# Swapping residues in a nanobody against a cytochrome b5 domain

The target sequence, from a cytochrome b5 heme-binding domain-containing protein of Triparma laevis: MQLDTLVLGFGLMDWNRLKQSSKDLPQLRGTGLKNYTLEEVRNHKSLHDCWIVLRGVVYNVSAYLAYHPGGSRIIEKFAGEECTEEFDKYHQWVNIEGLVGVLKVGFIAKK

The starting binder, a nanobody (VHH) of 113 residues: QVQLVESGGGLVQPGRSLRLSCAASGYLSRRFITAWYRQAPGKQRELVASITPRGSTEYADSVKGRFTISRDNGKNTVYLQMNSLKPEDTAVYYCNVIGGAYWGQGTQVTVSS

Residues are numbered sequentially along each chain, not by an antibody scheme. All structures and binding outcomes here were predicted by computer, and none was measured.

The site spanned several loops and helices of the target. In the starting complex, the binder's CDR1 met a largely nonpolar region around target G9, F10 and L18, and also reached R17 and Y67. CDR2 lay against target S46, L47 and H48, as well as F10 and A66. CDR3 ran beside a polar loop containing target K23, D24 and Q27.

Each candidate carried one or two swaps and was compared with the template, meaning the best design up to that point.

## S50->H

Binder S50, in CDR2, only grazed target H48. With histidine there, the candidate was a far poorer predicted binder, and the starting design remained the template. No reliable pose emerged. An imidazole ring may have crowded H48, though bulk alone need not explain this position's preferences.

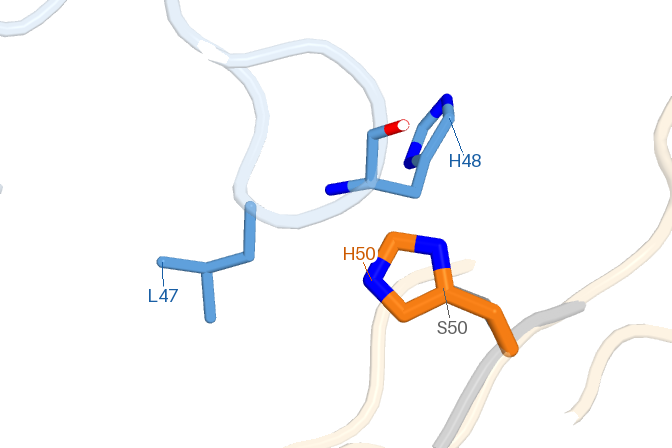
S50->H laid on the template's pose near target L47 and H48, with the old side chain gray, the new one orange and target residues blue. Dashes in these pictures mark polar contacts in a single prediction; the text goes by what most predictions agree on, which may be fewer bonds.

## F32->V + G99->D

Binder F32, in CDR1, rested against target L18, while G99, in CDR3, made a backbone-to-backbone hydrogen bond with target D24. The pair gave a much poorer predicted binder that could not be placed with confidence. Valine has less reach than phenylalanine, and aspartate would bring negative charge toward D24, but this candidate could not separate those effects.

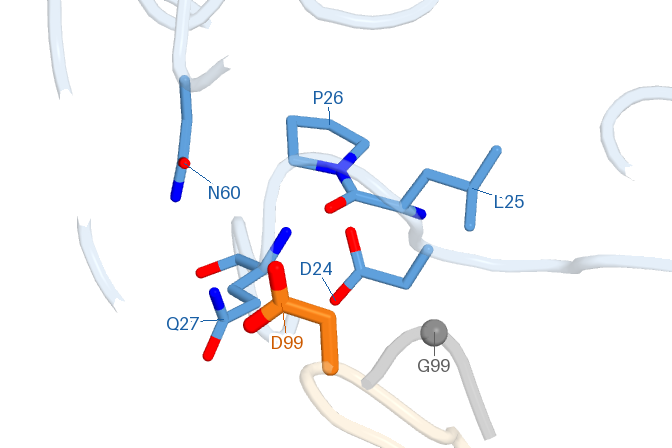
G99->D laid on the template's pose beside target D24, L25, P26 and Q27.

## R31->F

In CDR1, binder R31 lay against target G9 and F10 and hydrogen-bonded to the backbone of G9. Its own backbone bonded to target Y67. Phenylalanine here made a better predicted binder, which became the template.

The pose shifted. F31 lay along target V7, L8, G9 and F10 and kept the backbone bond to Y67. Binder F32 gained contact with target V7, while binder Y27 no longer rested on target R17. A nonpolar ring probably suited this greasy stretch better than a charged side chain, even at the cost of the hydrogen bond to G9.

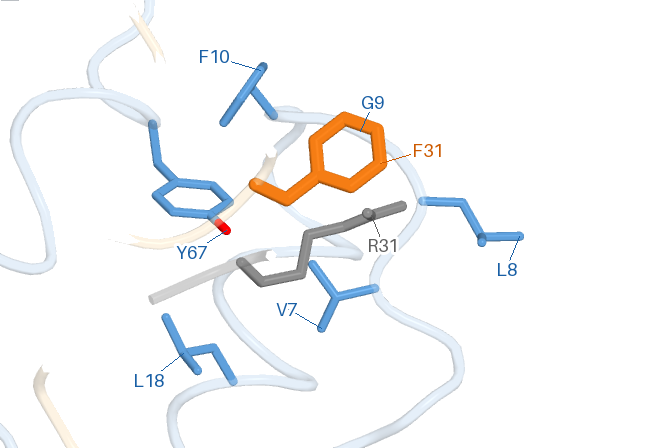
R31->F among target V7, L8, G9, F10, L18 and Y67.

## I98->L + G99->W

Both swaps fell in CDR3, where binder I98 leaned on target Q27 and G99 now shared a backbone hydrogen bond with target K23. This candidate was a far poorer predicted binder, with no dependable pose. Tryptophan may not have fitted where the backbones ran so close, although the leucine could also have contributed.

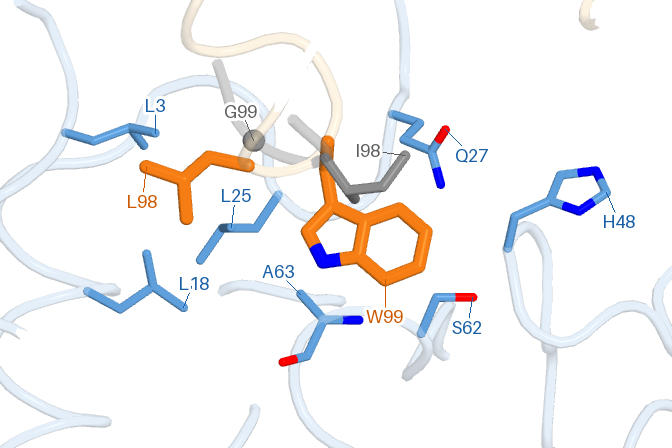
I98->L + G99->W laid on the template's pose near target L18, L25, Q27 and H48.

## G26->F + E58->L

Binder G26, in CDR1, merely brushed target T5. Binder E58, in CDR2, lay against target S46, L47 and H48, hydrogen-bonding to the backbone of L47 and H48 and to the H48 side chain. Together the swaps yielded a much poorer predicted binder, and its placement was uncertain. Leucine's side chain cannot make hydrogen bonds, so their loss was a plausible cause, but neither swap was tested alone.

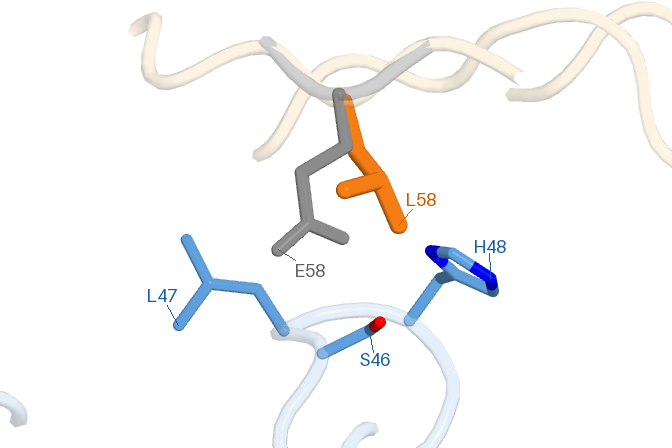
E58->L laid on the template's pose beside target S46, L47 and H48.

## F32->Y + Y102->L

In the template, binder F32 touched target L3, V7 and L18, and Y102, in CDR3, had only a glancing contact with target Q2. The candidate was a better predicted binder, and both swaps were carried forward in a new template.

Y32 held on to target V7 and L18 but not L3, and L102 made no consistent contact. Binder G99 regained its backbone bond with target D24. Tyrosine preserved an aromatic ring against the nonpolar patch, yet the contacts did not reveal which swap brought the gain.

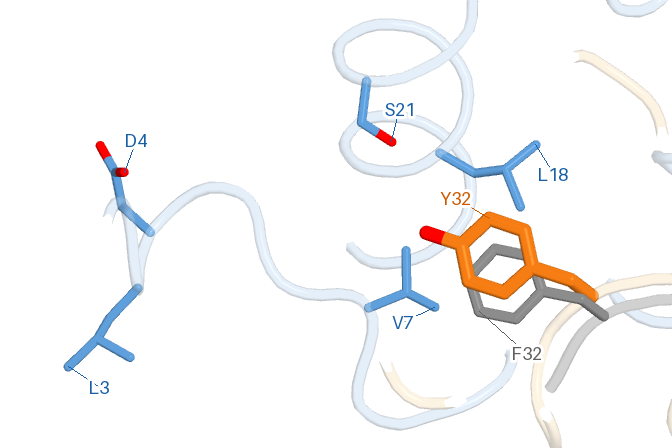
F32->Y near target L3, D4, V7, L18 and S21.

## F31->R

This swap restored the original arginine in place of binder F31, which covered target V7 through F10 and bonded to Y67 through its backbone. The result was a far poorer predicted binder without a trustworthy pose. That supported the inference that this stretch favored a nonpolar ring. Arginine had allowed a pose in the starting design, so its cost apparently depended on the rest of the binder.

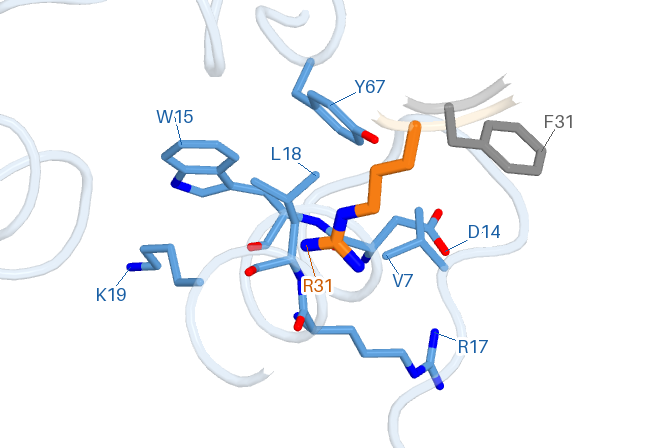
F31->R laid on the template's pose near target V7, D14, R17, L18 and Y67.

## F31->Y + R54->Q

Here the binder's F31 ring, lying along target V7 through F10, gained a hydroxyl, while R54 in CDR2, which just skimmed target S72, lost its charge. A much poorer predicted binder resulted, with no clear docking position. Burying a hydroxyl among nonpolar groups can be costly, but the change at 54 could equally have been responsible.

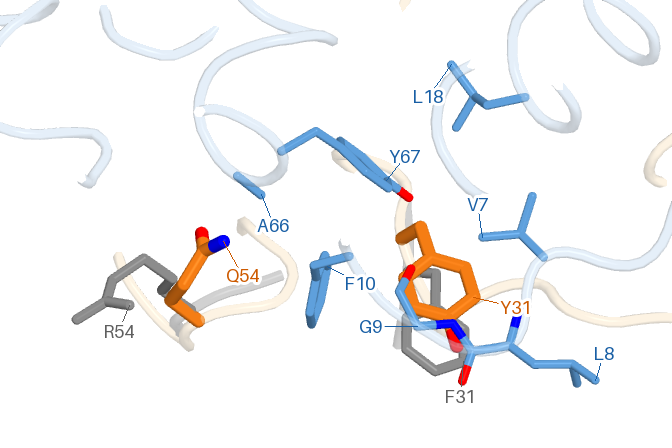
F31->Y + R54->Q laid on the template's pose near target V7, L8, F10, A66 and Y67.

## R54->N

Binder R54, with its faint contact to target S72, was next changed alone. Asparagine made the candidate a far poorer predicted binder, and no firm pose was found. So small a contact did not explain the loss. Arginine's length or charge may have mattered indirectly, which left the preceding result hard to pin on Y31.

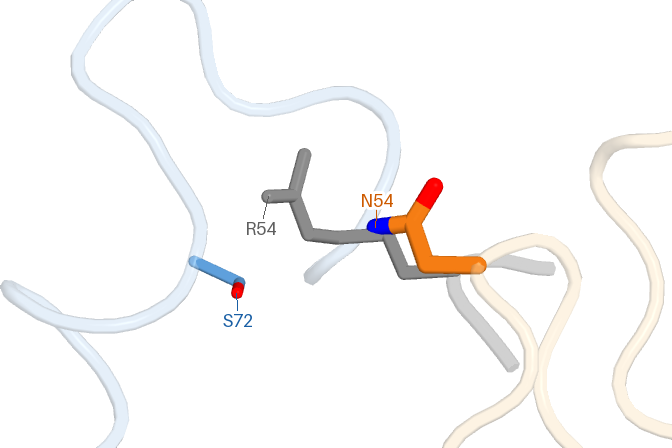
R54->N laid on the template's pose beside target S72.

## F31->Y + Y32->W

Both of these CDR1 rings were enlarged: binder F31, against target V7 through F10, and Y32, against target V7 and L18. The candidate proved a much poorer predicted binder and lacked a convincing pose. The patch may have had little spare room, so staying aromatic was not enough. Tyrosine at 31 had again come with a partner, leaving its own effect unknown.

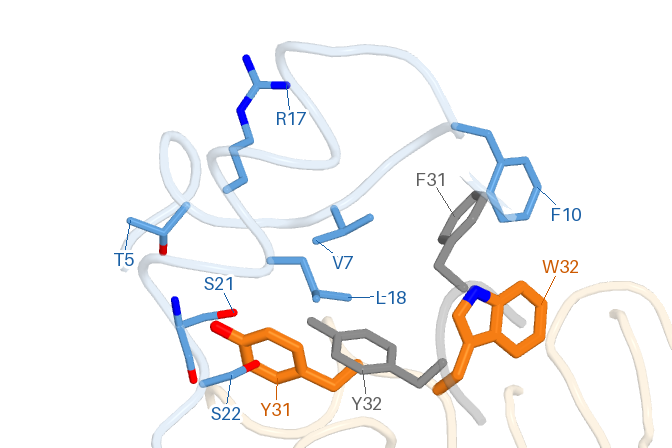
F31->Y + Y32->W laid on the template's pose near target V7, F10, R17, L18 and S21.

## G99->I

Binder G99 made backbone hydrogen bonds with target K23 and D24. Isoleucine in its place gave a far poorer predicted binder, whose pose was unresolved. Glycine lets a chain approach closely and adopt angles that other residues resist, and a branched side chain probably interfered with one or both.

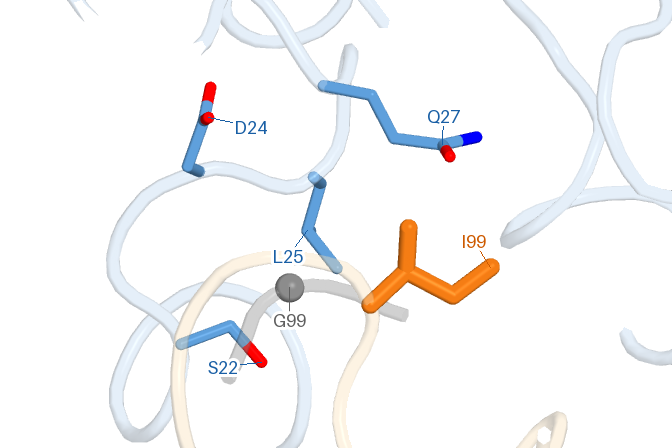
G99->I laid on the template's pose near target S22, D24, L25 and Q27.

## Y32->G + I98->M

Binder Y32 sat against target V7 and L18, and binder I98 against target Q27. With both replaced, the candidate was a much poorer predicted binder and had no credible pose. Glycine removed the ring entirely, and methionine exchanged a compact, branched side chain for a flexible one. Either could have loosened the fit.

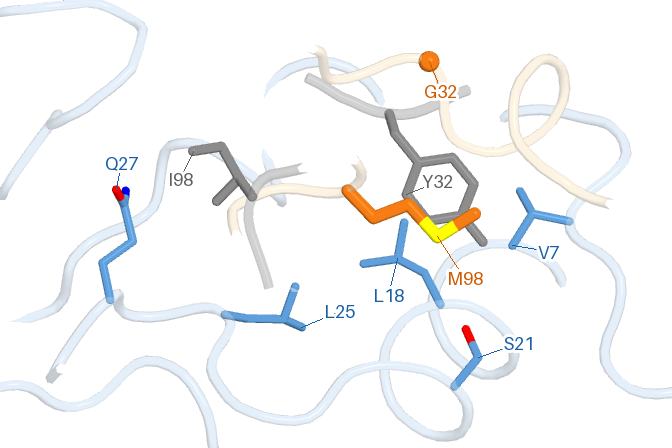
Y32->G + I98->M laid on the template's pose near target V7, L18, L25 and Q27.

## S50->G

By now binder S50 rested directly against target H48. Removing its side chain produced a far poorer predicted binder that could not be positioned reliably. Since histidine had also fared badly, the position seemed to need a small side chain, enough to meet H48 without crowding it. Glycine may also have made the strand less rigid.

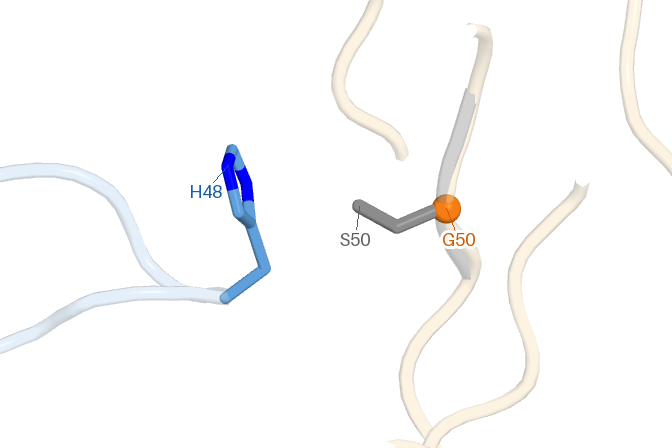
S50->G laid on the template's pose beside target H48.

## G99->D

Aspartate was now tried alone at binder G99, the backbone partner of target K23 and D24. This candidate was a much poorer predicted binder, with no settled pose. Repulsion from D24 was possible, but uncharged isoleucine had also done badly. The simpler inference was that this position had little tolerance for a side chain.

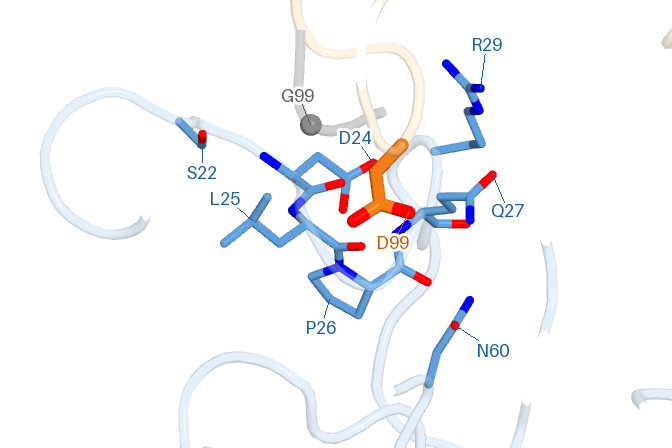
G99->D laid on the template's pose near target D24, L25, Q27 and R29.

## Y32->M

Methionine replaced the ring of binder Y32, which touched target V7 and L18. The candidate was a poorer predicted binder, and the template stayed as it was.

M32 kept the contact with target L18 but lost V7, and binder G99 lost its backbone bond with target K23. New contacts did not compensate: binder Y27 met target L6, and binder R54 hydrogen-bonded to the backbone of target A66. A flat ring probably bridged V7 and L18 better than a flexible chain could.

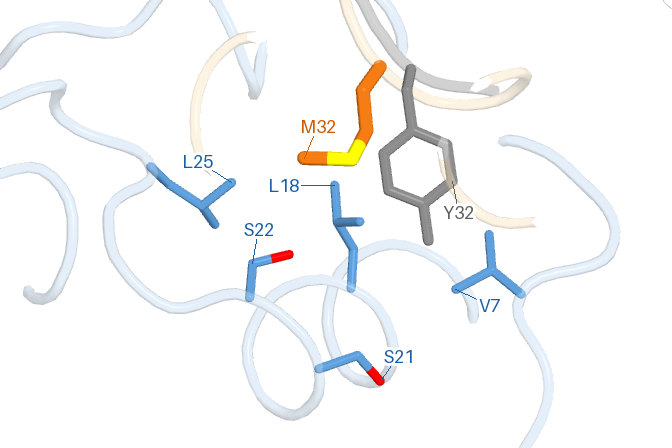
Y32->M near target V7, L18, S21, S22 and L25.

## G26->K

Binder G26 sat at the rim of the interface, scarcely reaching target L6. With lysine there, the design was a far poorer predicted binder and had no well-defined pose. The contacts offered no explanation. Glycine may have helped shape CDR1, which would also fit the earlier candidate containing F26.

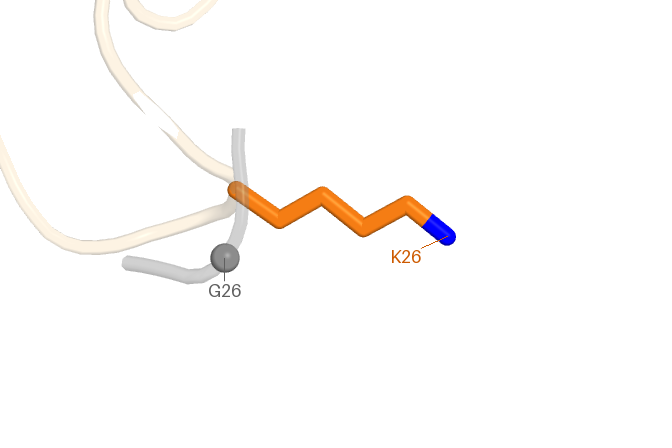
G26->K, with no target residue close enough to be drawn.

## S56->E

In CDR2, binder S56 made only a light contact with target L47. Glutamate turned the design into a much poorer predicted binder. E56 did settle against target L47, but its carboxylate lay close to target E76. Repulsion between the like charges probably outweighed the added contact.

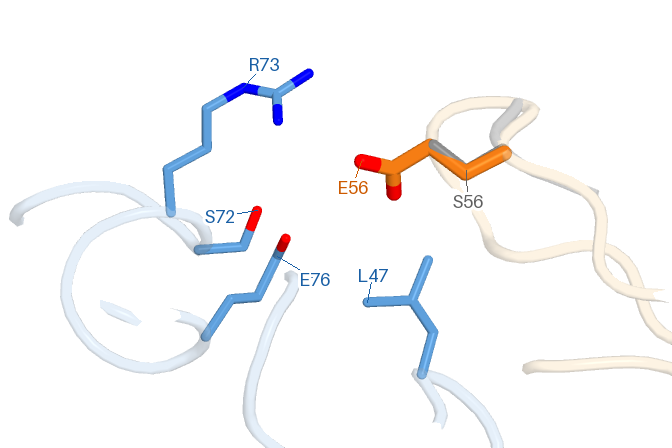
S56->E near target L47, S72, R73 and E76.

## I98->F

Binder I98, resting on target Q27, was exchanged for phenylalanine. The outcome was a far poorer predicted binder with no secure pose. The ring may have been too bulky beside the close backbone pairing at G99. Leucine and methionine had also appeared in poorer candidates, suggesting a preference for isoleucine's shape, though both had come with other swaps.

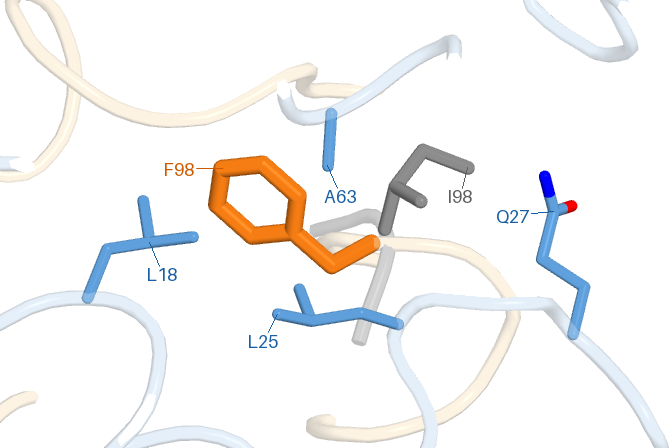
I98->F laid on the template's pose near target L18, L25, Q27 and A63.

## The final design

The best design overall carried R31->F, F32->Y and Y102->L. It was a far better predicted binder than the start, and its interface was modelled with confidence.

Its sequence: QVQLVESGGGLVQPGRSLRLSCAASGYLSRFYITAWYRQAPGKQRELVASITPRGSTEYADSVKGRFTISRDNGKNTVYLQMNSLKPEDTAVYYCNVIGGALWGQGTQVTVSS

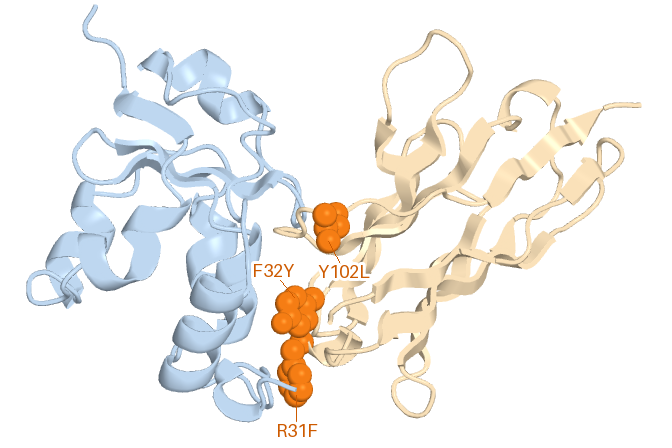
The whole final complex, with the target pale blue, the binder pale orange and the side chains that differ from the start as orange spheres.

## What this target wants from a binder

The predictions favored aromatic rings in CDR1 against the target's nonpolar patch. Phenylalanine at binder position 31 covered target V7 through F10, and tyrosine at 32 bridged target V7 and L18. Tyrosine's advantage over phenylalanine at 32 was never separated from Y102->L.

Around target S46, L47 and H48, they favored a small serine at binder 50 and, on less direct evidence, a hydrogen-bonding glutamate at 58. In CDR3 they favored isoleucine at 98 against target Q27, and glycine at 99 for backbone pairing with target K23 and D24.

Other binder contacts were never varied: I33 with target S62, Y37 with target R29, L47 with target H48, T52 with target L47, P53 with target F10 and A66, and A101 with target K23.

The predictions argued against arginine at binder 31, losing the ring at 32, enlarging or removing the side chain at 50, a ring at 98, a side chain at 99, and negative charge at 56 near target E76. They also favored keeping binder G26 and R54, where swaps were costly despite minimal contact with the target.